Target, a PUL domain-containing protein from a flowering plant (Mesangiospermae): MYLSPPSFLLQRSYAVLLIEKKDQEGQSQVLSAALVIVEEENLEVDSKFRVLVAIGSLMLDGLVRKIALDLDVEQIAKAAKASKDAKIAEVGADIELLTKHS

Starting binder, an antibody Fv: VH: QVQLVESGGGVVRPGRSLRLSCAASGFTFSNYAYNWVRQAPGKGLEWVAYISYKGYKKYYRDSVKGRFTISRDDSKNTLYLQMNSLRTEDTAVYYCARLNINFSPGSYVPYVLDVWGLGTTVTVSS VL: DIVMTQSPLSLSVTPGEPASISCRSSQSVVDNSGNSLLDWYLQKPGHSPQLLIYLASNRFSGVPDRFSGSGSGTEYTLKISRVEAEDVGVYYCMQGFEDRRTFGQGTKLEIK

The predicted pose of the binder on its target:
């Protein structure tokens, strides 16, 4: 299996564009929605992967990362790491690594 | 109107227990994280405890760890602080404070303690 | 824990004159994105604390423009350009950089 660089995917998502435009209200709305959507039971695997990428991309910003931690993103990362889907497990590991930076 | 109101304070002897409540109104309680902050008579503000939005993360100041438990009941829009083995140095006014972690339209002020309760007084004396 | 040190601890100001309060942290409170996670609170006599300044320099909603915040790294300042009677109270800095928040000791502002 070829492993995509996780930071590359995180940096190239729509969420990164919101960060670059400094649209902080847009960043917050996307983060909040993504954290709700990612827990839906019937979420299709590719959609779940893309939502997790958006979460990770937003977490590259230090303030958004602290907000995500307060929103219990660590539990989402843990569940993603346990996935049978390799893409989801990889992005889950990337998000978990971000939760360990200060 | 956005509001937090503490209750459950009182006068107790050392070694006893109290449970503080913090009732929320005027906003969606479950969308936020919360802190307890206390102030001893004539002294400054002292952070006590933190609980995350779903309650998976809890942090305490060292002097209360193991004695105090922060909790939340989102169905009742209420934050709690269970205080066991109270000591005289726990005497203070206790405030609950909302941590703004949700960027709702018209309330965009990130990662701050933006709403504070009125406080409830705990006196621990022999 | 990050120790927040305020100076002065007490300040007596003639109405209409400026005031300046310093806050020093024992380590940087700046995150990897350049945000200074340093807030200022005012506690008026008999009241609960209220937010004045967030992220070192931003005024909270309803805070008069005579209040301003500045600083970076470990050194922060709250300034009041013209003190009014309603500004009496105790001013606290607080760091939100670590999970365990800490406050400065407070600066009591009084009118001469």
């Amino acid at each position: 299996m070829y492993l995509s660089p996780p930071s590359f995917l995180l940096q190239r998502s729509y969420a990164v564009l919101l960060i670059e435009k400094k649209d902080q209200e847009g960043q917050s709305q996307v983060l909040s929605a993504a954290l709700v959507i990612v827990e839906e039971e019937n979420l299709e695997v590719d959609s779940k992967f893309r939502v997790l990428v958006a979460i990770g991309s937003l977490m590259l910003d230090g303030l958004v990362r602290k907000i995500a931690l307060d929103l219990d993103v660590e539990q989402i990362a843990k569940a993603a790491k346990a996935s049978k889907d390799a893409k989801i497990a990889e992005v889950g590991a990337d998000i978990e690594l971000l939760t360990k930076h200060s | 109107q956005v509001q937090l109101v503490e209750s459950g304070g009182g006068v107790v002897r050392p070694g006893r227990s109290l449970r503080l409540s913090c009732a929320a109104s005027g906003f969606t309680f479950s969308n936020y994280a919360y802190n307890w902050v206390r102030q001893a008579p004539g002294k400054g503000l002292e952070w006590v405890a933190y609980i995350s939005y779903k309650g998976y993360k809890k942090y305490y100041r060292d002097s209360v760890k193991g004695r105090f438990t922060i909790s939340r009941d989102d169905s009742k829009n209420t934050l709690y602080l269970q205080m066991n083995s109270l000591r005289t140095e726990d005497t203070a006014v206790y405030y609950c404070a909302r941590l703004n972690i949700n960027f709702s339209p018209g309330s965009y002020v990130p990662y701050v303690l933006d709403v504070w309760g009125l406080g409830t007084t705990v006196t621990v004396s022999s | 824990d990050i120790v927040m040190t305020q100076s002065p601890l007490s300040l007596s100001v003639t109405p209409g004159e400026p005031a300046s309060i310093s806050c020093r942290s024992s380590q940087s409170v700046v995150d990897n994105s350049g945000n200074s996670l340093l807030d200022w609170y005012l506690q008026k006599p008999g009241h609960s604390p209220q937010l004045l300044i967030y992220l070192a320099s931003n005024r909270f909603s309803g805070v008069p423009d005579r209040f301003s915040g500045s600083g970076s790294g470990t050194e922060y300042t709250l300034k009041i350009s013209r003190v009014e009677a309603e500004d009496v109270g105790v001013y606290y800095c607080m760091q939100g950089f670590e999970d365990r928040r800490t406050f400065g000791q407070g600066t009591k502002l009084e009118i001469k």

The site is largely helical and rich in acidic residues. It centers on the target's Leu60 to Gln75, where nonpolar Leu63, Ile67 and Leu71 lie among charged Asp61, Lys66, Asp70, Asp72 and Glu74. It also takes in Glu39 and several residues from Lys22 to Gln29.

Binder residues are marked HC (heavy chain) or LC (light chain), and unmarked residues belong to the target. Numbering runs sequentially along each chain. Every structure and outcome here is a computed view of the interface, and none is a laboratory measurement. Each trial modifies the current lead, initially the starting binder.

## Trial 1: HC 99

Would HC Leu99Asn be a gain or a loss for binding? A predicted loss, so it is dropped.

In CDR-H3, HC Leu99 only grazes Asp70, and the variant cannot be placed reliably on the target. So light a contact explains little, though leucine may help support the loop.

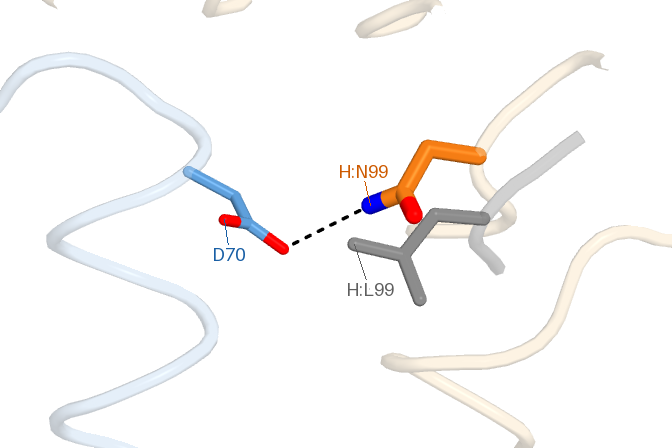
HC Leu99Asn near Asp70, with the old side chain gray, the new one orange and the target blue. In every panel, a dashed line is a polar contact in that particular model; some don't hold up in repeat predictions, and the text doesn't count them.

## Trial 2: HC 52, 99 and 108

Is a variant with HC Ser52Glu, HC Leu99Asn and HC Tyr108Leu at least as good as the current lead? No, it is predicted to fall far short.

In the lead, HC Ser52 hydrogen-bonds to Asp72, HC Leu99 brushes Asp70 and HC Tyr108 rests against Glu25. The rejected variant has no dependable binding arrangement. Glutamate may repel Asp72, but the three effects cannot be separated here.

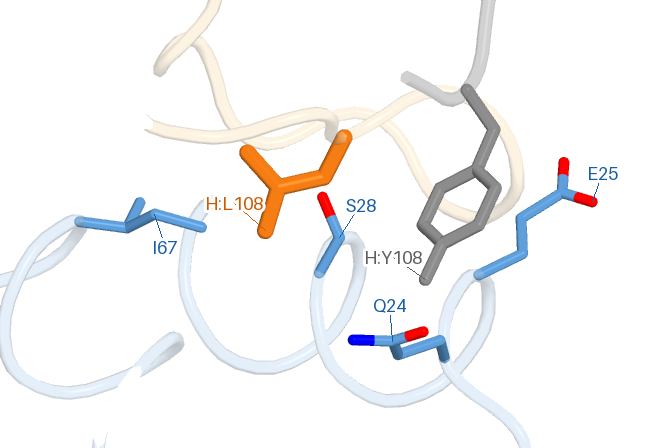
HC Tyr108Leu, overlaid on the earlier design's pose, near Gln24, Glu25, Ser28 and Ile67.

## Trial 3: LC 33

Does LC Ser33Asp hurt or help? It hurts predicted binding, and serine stays.

In CDR-L1, LC Ser33 hydrogen-bonds to Asp61 and the Gly62 backbone. A negative charge beside Asp61 may be unwelcome in this design, but the variant's placement is too uncertain to tell.

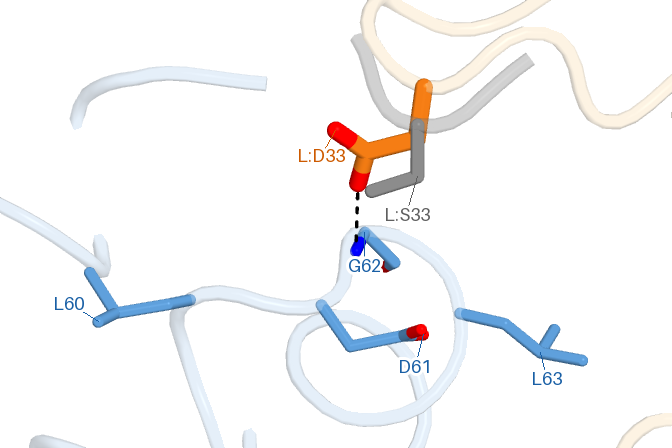
LC Ser33Asp with Leu60, Asp61, Gly62 and Leu63.

## Trial 4: HC 52

Does the HC Ser52His variant bind more tightly than the current lead? No, predicted binding is far weaker, and the lead stands.

The small CDR-H2 serine hydrogen-bonds to Asp72, while histidine yields no convincing complex. Its ring may be too bulky for the space.

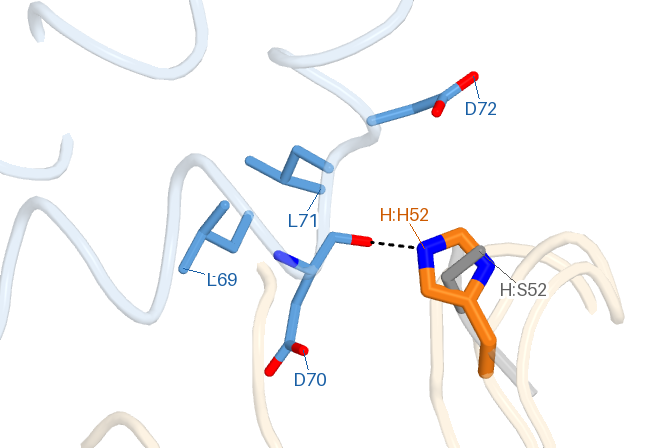
HC Ser52His with Leu69, Asp70, Leu71 and Asp72.

## Trial 5: HC 103

Does HC Phe103Trp undermine what the current lead does well? No, it is predicted to keep pace, though it is not adopted.

This CDR-H3 phenylalanine lies against Ser28 and Ile67, whereas tryptophan meets Gln29. HC Tyr108 gains packing and a hydrogen bond at Ser28, and LC Ser33 settles against Asp61, so the changes may cancel.

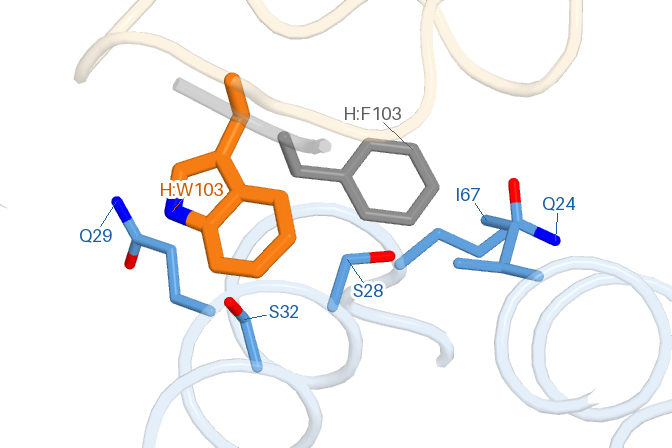
HC Phe103Trp with Ser28, Gln29 and Ile67.

## Trial 6: LC 37

Would LC Leu37Phe be a gain or a loss? A predicted gain, and the variant becomes the current lead.

Leucine at this CDR-L1 position touches Lys66. Phenylalanine also reaches Leu63, probably covering more nonpolar surface. Elsewhere, hydrogen bonds form from HC Lys57 to the Leu69 backbone and from HC Tyr108 to Ser28, while LC Ser33 loses its bond to Asp61.

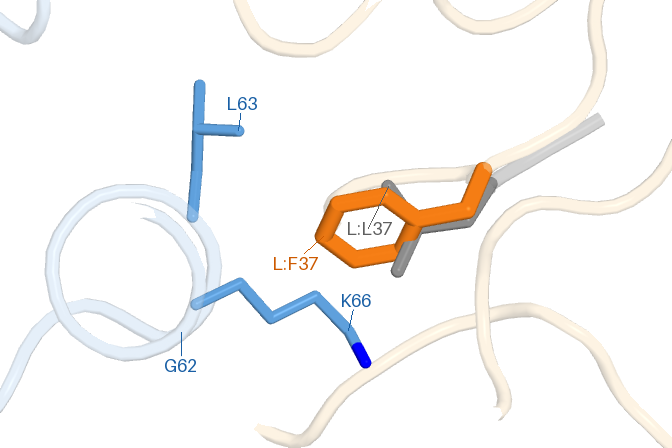
LC Leu37Phe with Gly62, Leu63 and Lys66.

## Trial 7: HC 53, 57 and 108

Do HC Tyr53Arg, HC Lys57Ser and HC Tyr108Phe together clear the bar set by the current lead? Yes, they are predicted to surpass it, and all three carry forward.

HC Arg53 preserves the backbone-to-backbone hydrogen bond with Asp70 and the contact with Leu71. HC Ser57 gives up the Glu74 salt bridge and Leu69 bond, and only skims Asp72. HC Phe108 still meets Gln24 and Glu25 but trades the Ser28 hydrogen bond for contact with Leu63. HC Lys54 adds packing against Asp72. No single mutation can take the credit.

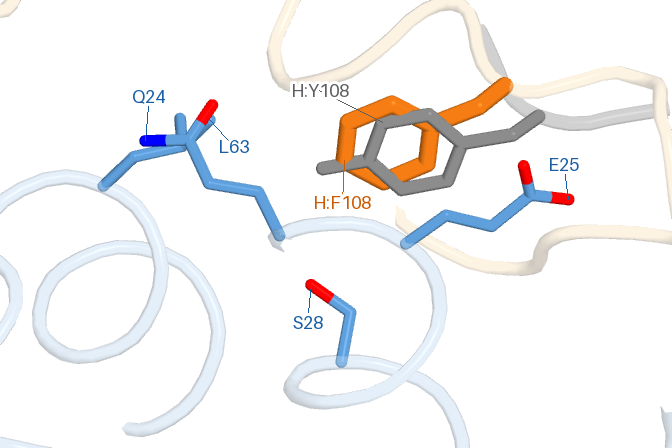
HC Tyr108Phe with Gln24, Glu25, Ser28 and Leu63.

## Trial 8: HC 57 and 108, LC 37

Do HC Ser57Arg, HC Phe108Ser and LC Phe37Leu hurt or help? Together they hurt predicted binding, and none is kept.

HC Arg57 reaches Leu69 and forms a salt bridge with Glu74. However, HC Ser108 loses Gln24 and Leu63 and hardly reaches Glu25, while LC Leu37 also loses Leu63. Uncovering that leucine plausibly outweighs the salt bridge and the contacts gained elsewhere.

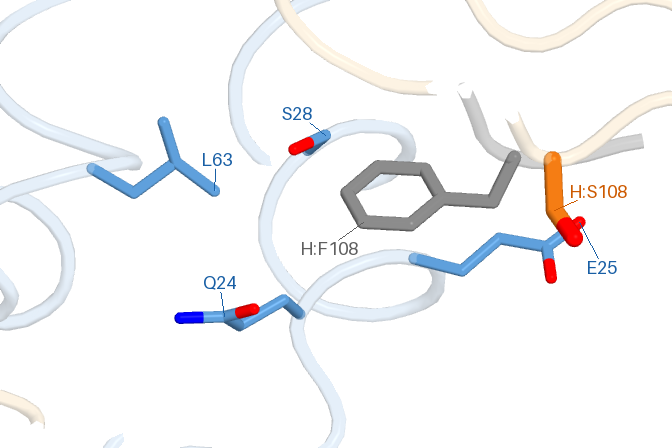
HC Phe108Ser with Gln24, Glu25, Ser28 and Leu63.

## Trial 9: HC 104

Does HC Ser104Arg tighten binding? No, predicted binding is essentially unchanged, so serine remains.

Either residue at this CDR-H3 position only brushes Glu25 and Gln29. The added positive charge forms no salt bridge, perhaps because it sits at the interface's edge.

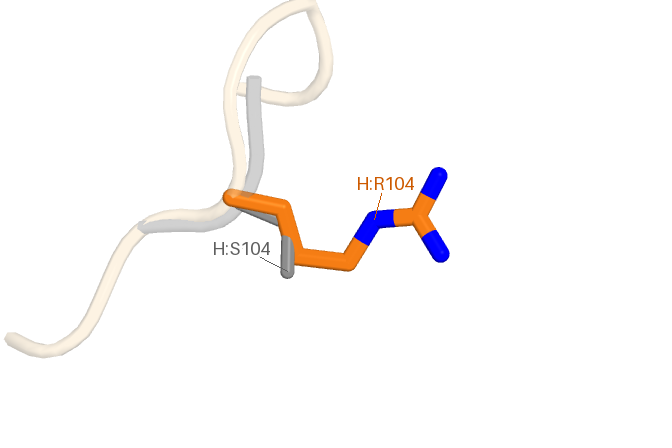
HC Ser104Arg, with no target residue close enough to draw.

## Trial 10: HC 108

Does HC Phe108Tyr undermine the current lead? No, it is expected to keep pace, and the lead stays as it is.

Both rings contact Gln24 and Glu25. Tyrosine exchanges Leu63 for packing and a hydrogen bond at Ser28, apparently an even trade. This suggests that removing the hydroxyl does not by itself explain trial 7.

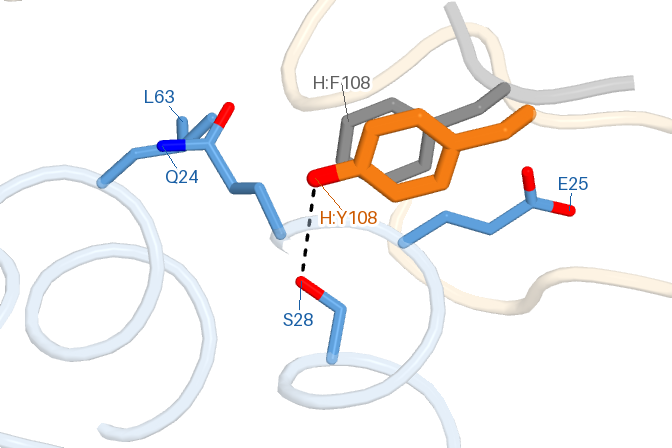
HC Phe108Tyr with Gln24, Glu25, Ser28 and Leu63.

## Trial 11: HC 53 and 56, LC 37

Would HC Arg53Thr, HC Tyr56Pro and LC Phe37Leu be a gain or a loss? A predicted loss, and the set is discarded.

HC Thr53 keeps arginine's contacts and adds hydrogen bonds with Asp70 and Asp72. HC Pro56, which has no backbone NH, still touches Asp72 but loses the backbone bond to it and the Gln75 contact. LC Leu37 again lets go of Leu63. Either of these last two mutations could contribute.

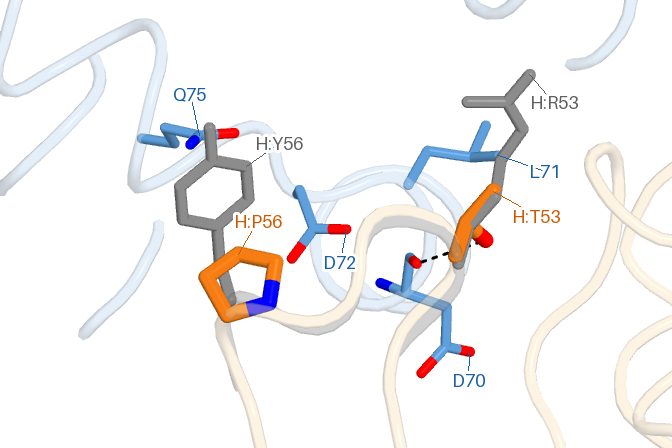
HC Arg53Thr and HC Tyr56Pro with Asp70, Leu71, Asp72 and Gln75.

## Trial 12: LC 35

Is the LC Asn35Phe variant at least as good as the current lead? No, its predicted binding falls far short, so asparagine stays.

In CDR-L1, LC Asn35 hydrogen-bonds to Gln24 and leans on Leu63. Phenylalanine cannot make that bond and may crowd the loop, though there is no trustworthy complex to inspect.

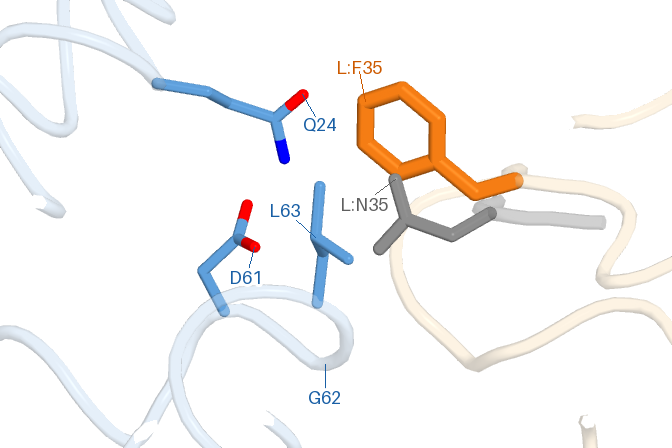
LC Asn35Phe with Gln24, Asp61, Gly62 and Leu63.

## Trial 13: HC 111

Does HC Tyr111His hurt or help? It helps predicted binding greatly and joins the current lead.

This CDR-H3 tyrosine presses against Leu63, Lys66 and Asp70. Histidine keeps Lys66, leaves Leu63 and hydrogen-bonds to Asp70, so the smaller polar ring may suit the carboxylate better. Nearby, HC Phe108 gains contact with Ser28 and Ile67, while HC Tyr50 loses its packing against Asp70 but keeps its hydrogen bond.

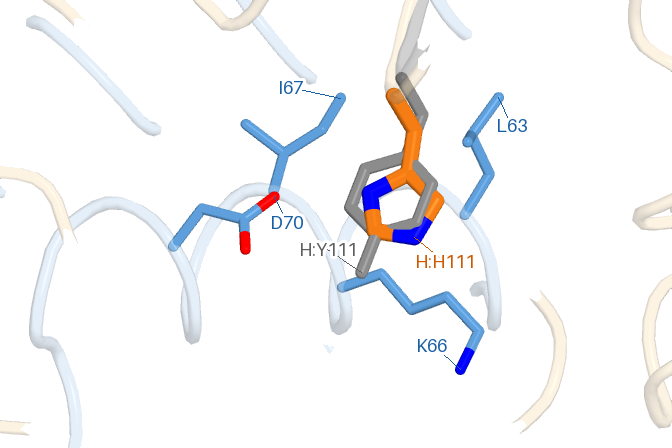
HC Tyr111His with Leu63, Lys66, Ile67 and Asp70.

## Trial 14: LC 31

Does the LC Asp31Glu variant bind more tightly? No, computed binding is about the same, and aspartate is retained.

LC Asp31 touches Gly62 and hydrogen-bonds to the Leu63 backbone. The longer glutamate packs against both and bonds to both backbones, but approaches negatively charged Asp61. Neighboring CDR-L1 contacts also rearrange, and the gains and costs seem to balance.

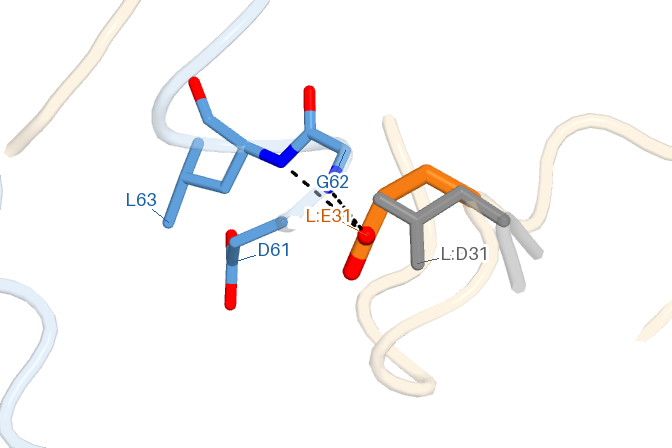
LC Asp31Glu with Asp61, Gly62 and Leu63.

## Trial 15: HC 57

Does HC Ser57His undermine the current lead? No, it holds level in the prediction, but is not carried forward.

Serine scarcely reaches Asp72 and Glu74, whereas histidine lies against Glu74 and hydrogen-bonds to it. Engaging Glu74 seems to add little, perhaps because water satisfies it equally well.

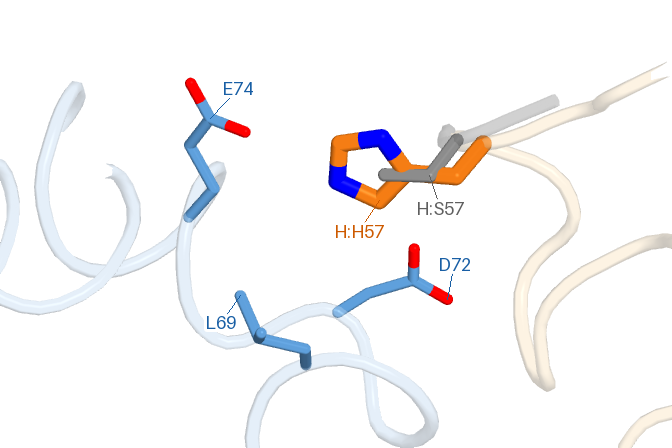
HC Ser57His with Leu69, Asp72 and Glu74.

## Trial 16: LC 33

Would LC Ser33Asp be a gain or a loss on this lead? Neither, by prediction, so serine stays.

Aspartate keeps serine's Asp61 contact and Gly62 backbone bond, loses a backbone bond to Lys22 and puts like charges close together. The same mutation is a loss in trial 3, so its cost appears to depend on the surrounding interface.

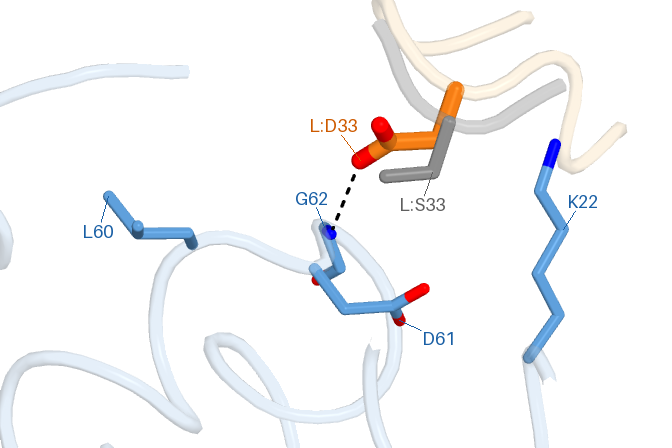
LC Ser33Asp with Lys22, Leu60, Asp61 and Gly62.

## Trial 17: LC 37

Does LC Phe37Val clear the bar set by the current lead? No, it is predicted to fall short and is set aside.

Like leucine, valine touches Lys66 but misses Leu63. This supports the idea that phenylalanine's value lies in spanning both.

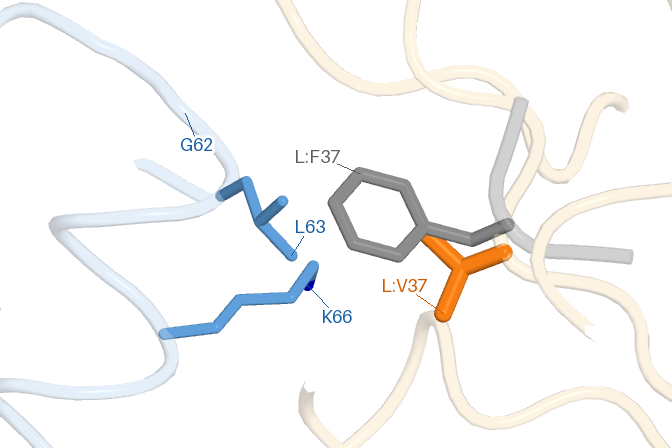
LC Phe37Val with Gly62, Leu63 and Lys66.

## Trial 18: LC 97

Does LC Phe97Tyr hurt or help? Neither is predicted, and the lead is unchanged.

Both residues at this CDR-L3 position hydrogen-bond to Lys66 through their backbone, which likely makes the extra hydroxyl unimportant.

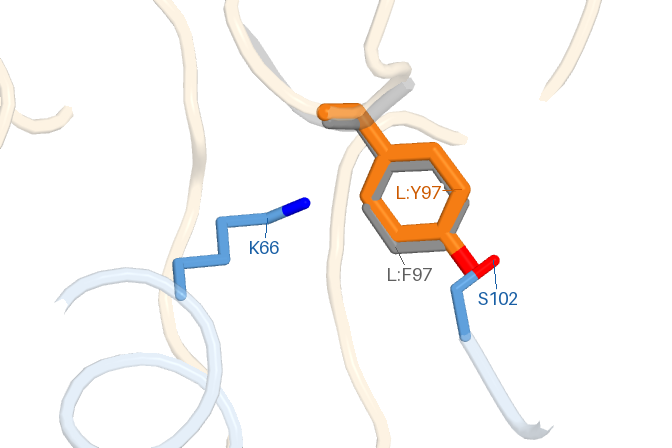
LC Phe97Tyr with the target's Lys66 and Ser102.

## The resulting design

The best design overall comes from trial 13 and is predicted to bind far better than the starting binder. It carries HC Tyr53Arg, HC Lys57Ser, HC Tyr108Phe, HC Tyr111His and LC Leu37Phe, and its interface is modelled with confidence.

Its sequence: VH: QVQLVESGGGVVRPGRSLRLSCAASGFTFSNYAYNWVRQAPGKGLEWVAYISRKGYSKYYRDSVKGRFTISRDDSKNTLYLQMNSLRTEDTAVYYCARLNINFSPGSFVPHVLDVWGLGTTVTVSS VL: DIVMTQSPLSLSVTPGEPASISCRSSQSVVDNSGNSFLDWYLQKPGHSPQLLIYLASNRFSGVPDRFSGSGSGTEYTLKISRVEAEDVGVYYCMQGFEDRRTFGQGTKLEIK

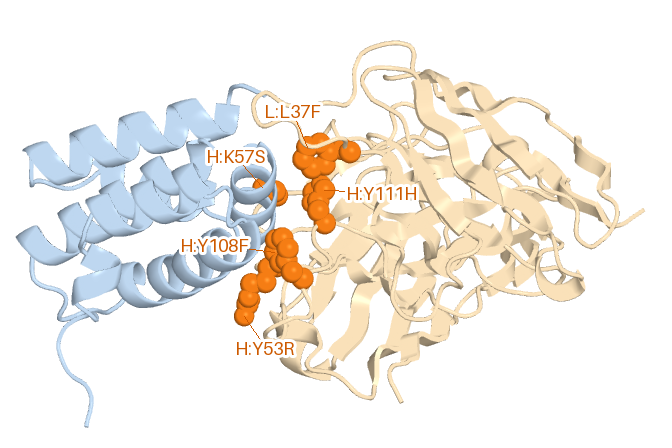
The whole final complex, with the target pale blue, the binder pale orange and side chains that differ from the start as orange spheres.

## What this target wants

The predictions favor nonpolar cover over Leu63, Ile67 and Leu71, together with hydrogen bonds to Asp70 and Asp72. The clearest preferences are histidine at HC 111, bonding to Asp70, and phenylalanine at LC 37, spanning Leu63 and Lys66. Phenylalanine and tyrosine serve about equally at HC 108.

They also favor keeping small polar residues at HC 52 and LC 35, facing Asp72 and Gln24, and leucine at HC 99. HC Tyr50 on Asp70, HC Lys54 on Glu39 and HC Ile101 on Leu71 support the modelled interface, but alternatives are untested. There is some latitude at HC 57, 103 and 104 and at LC 31 and 97, where the single mutations tried change little.

The predictions argue against bulky rings at HC 52 or LC 35, smaller aliphatic residues at LC 37 and asparagine at HC 99. Aspartate at LC 33 is neutral at best. Proline at HC 56 and nonaromatic residues at HC 108 deserve caution, though they appear only alongside other mutations.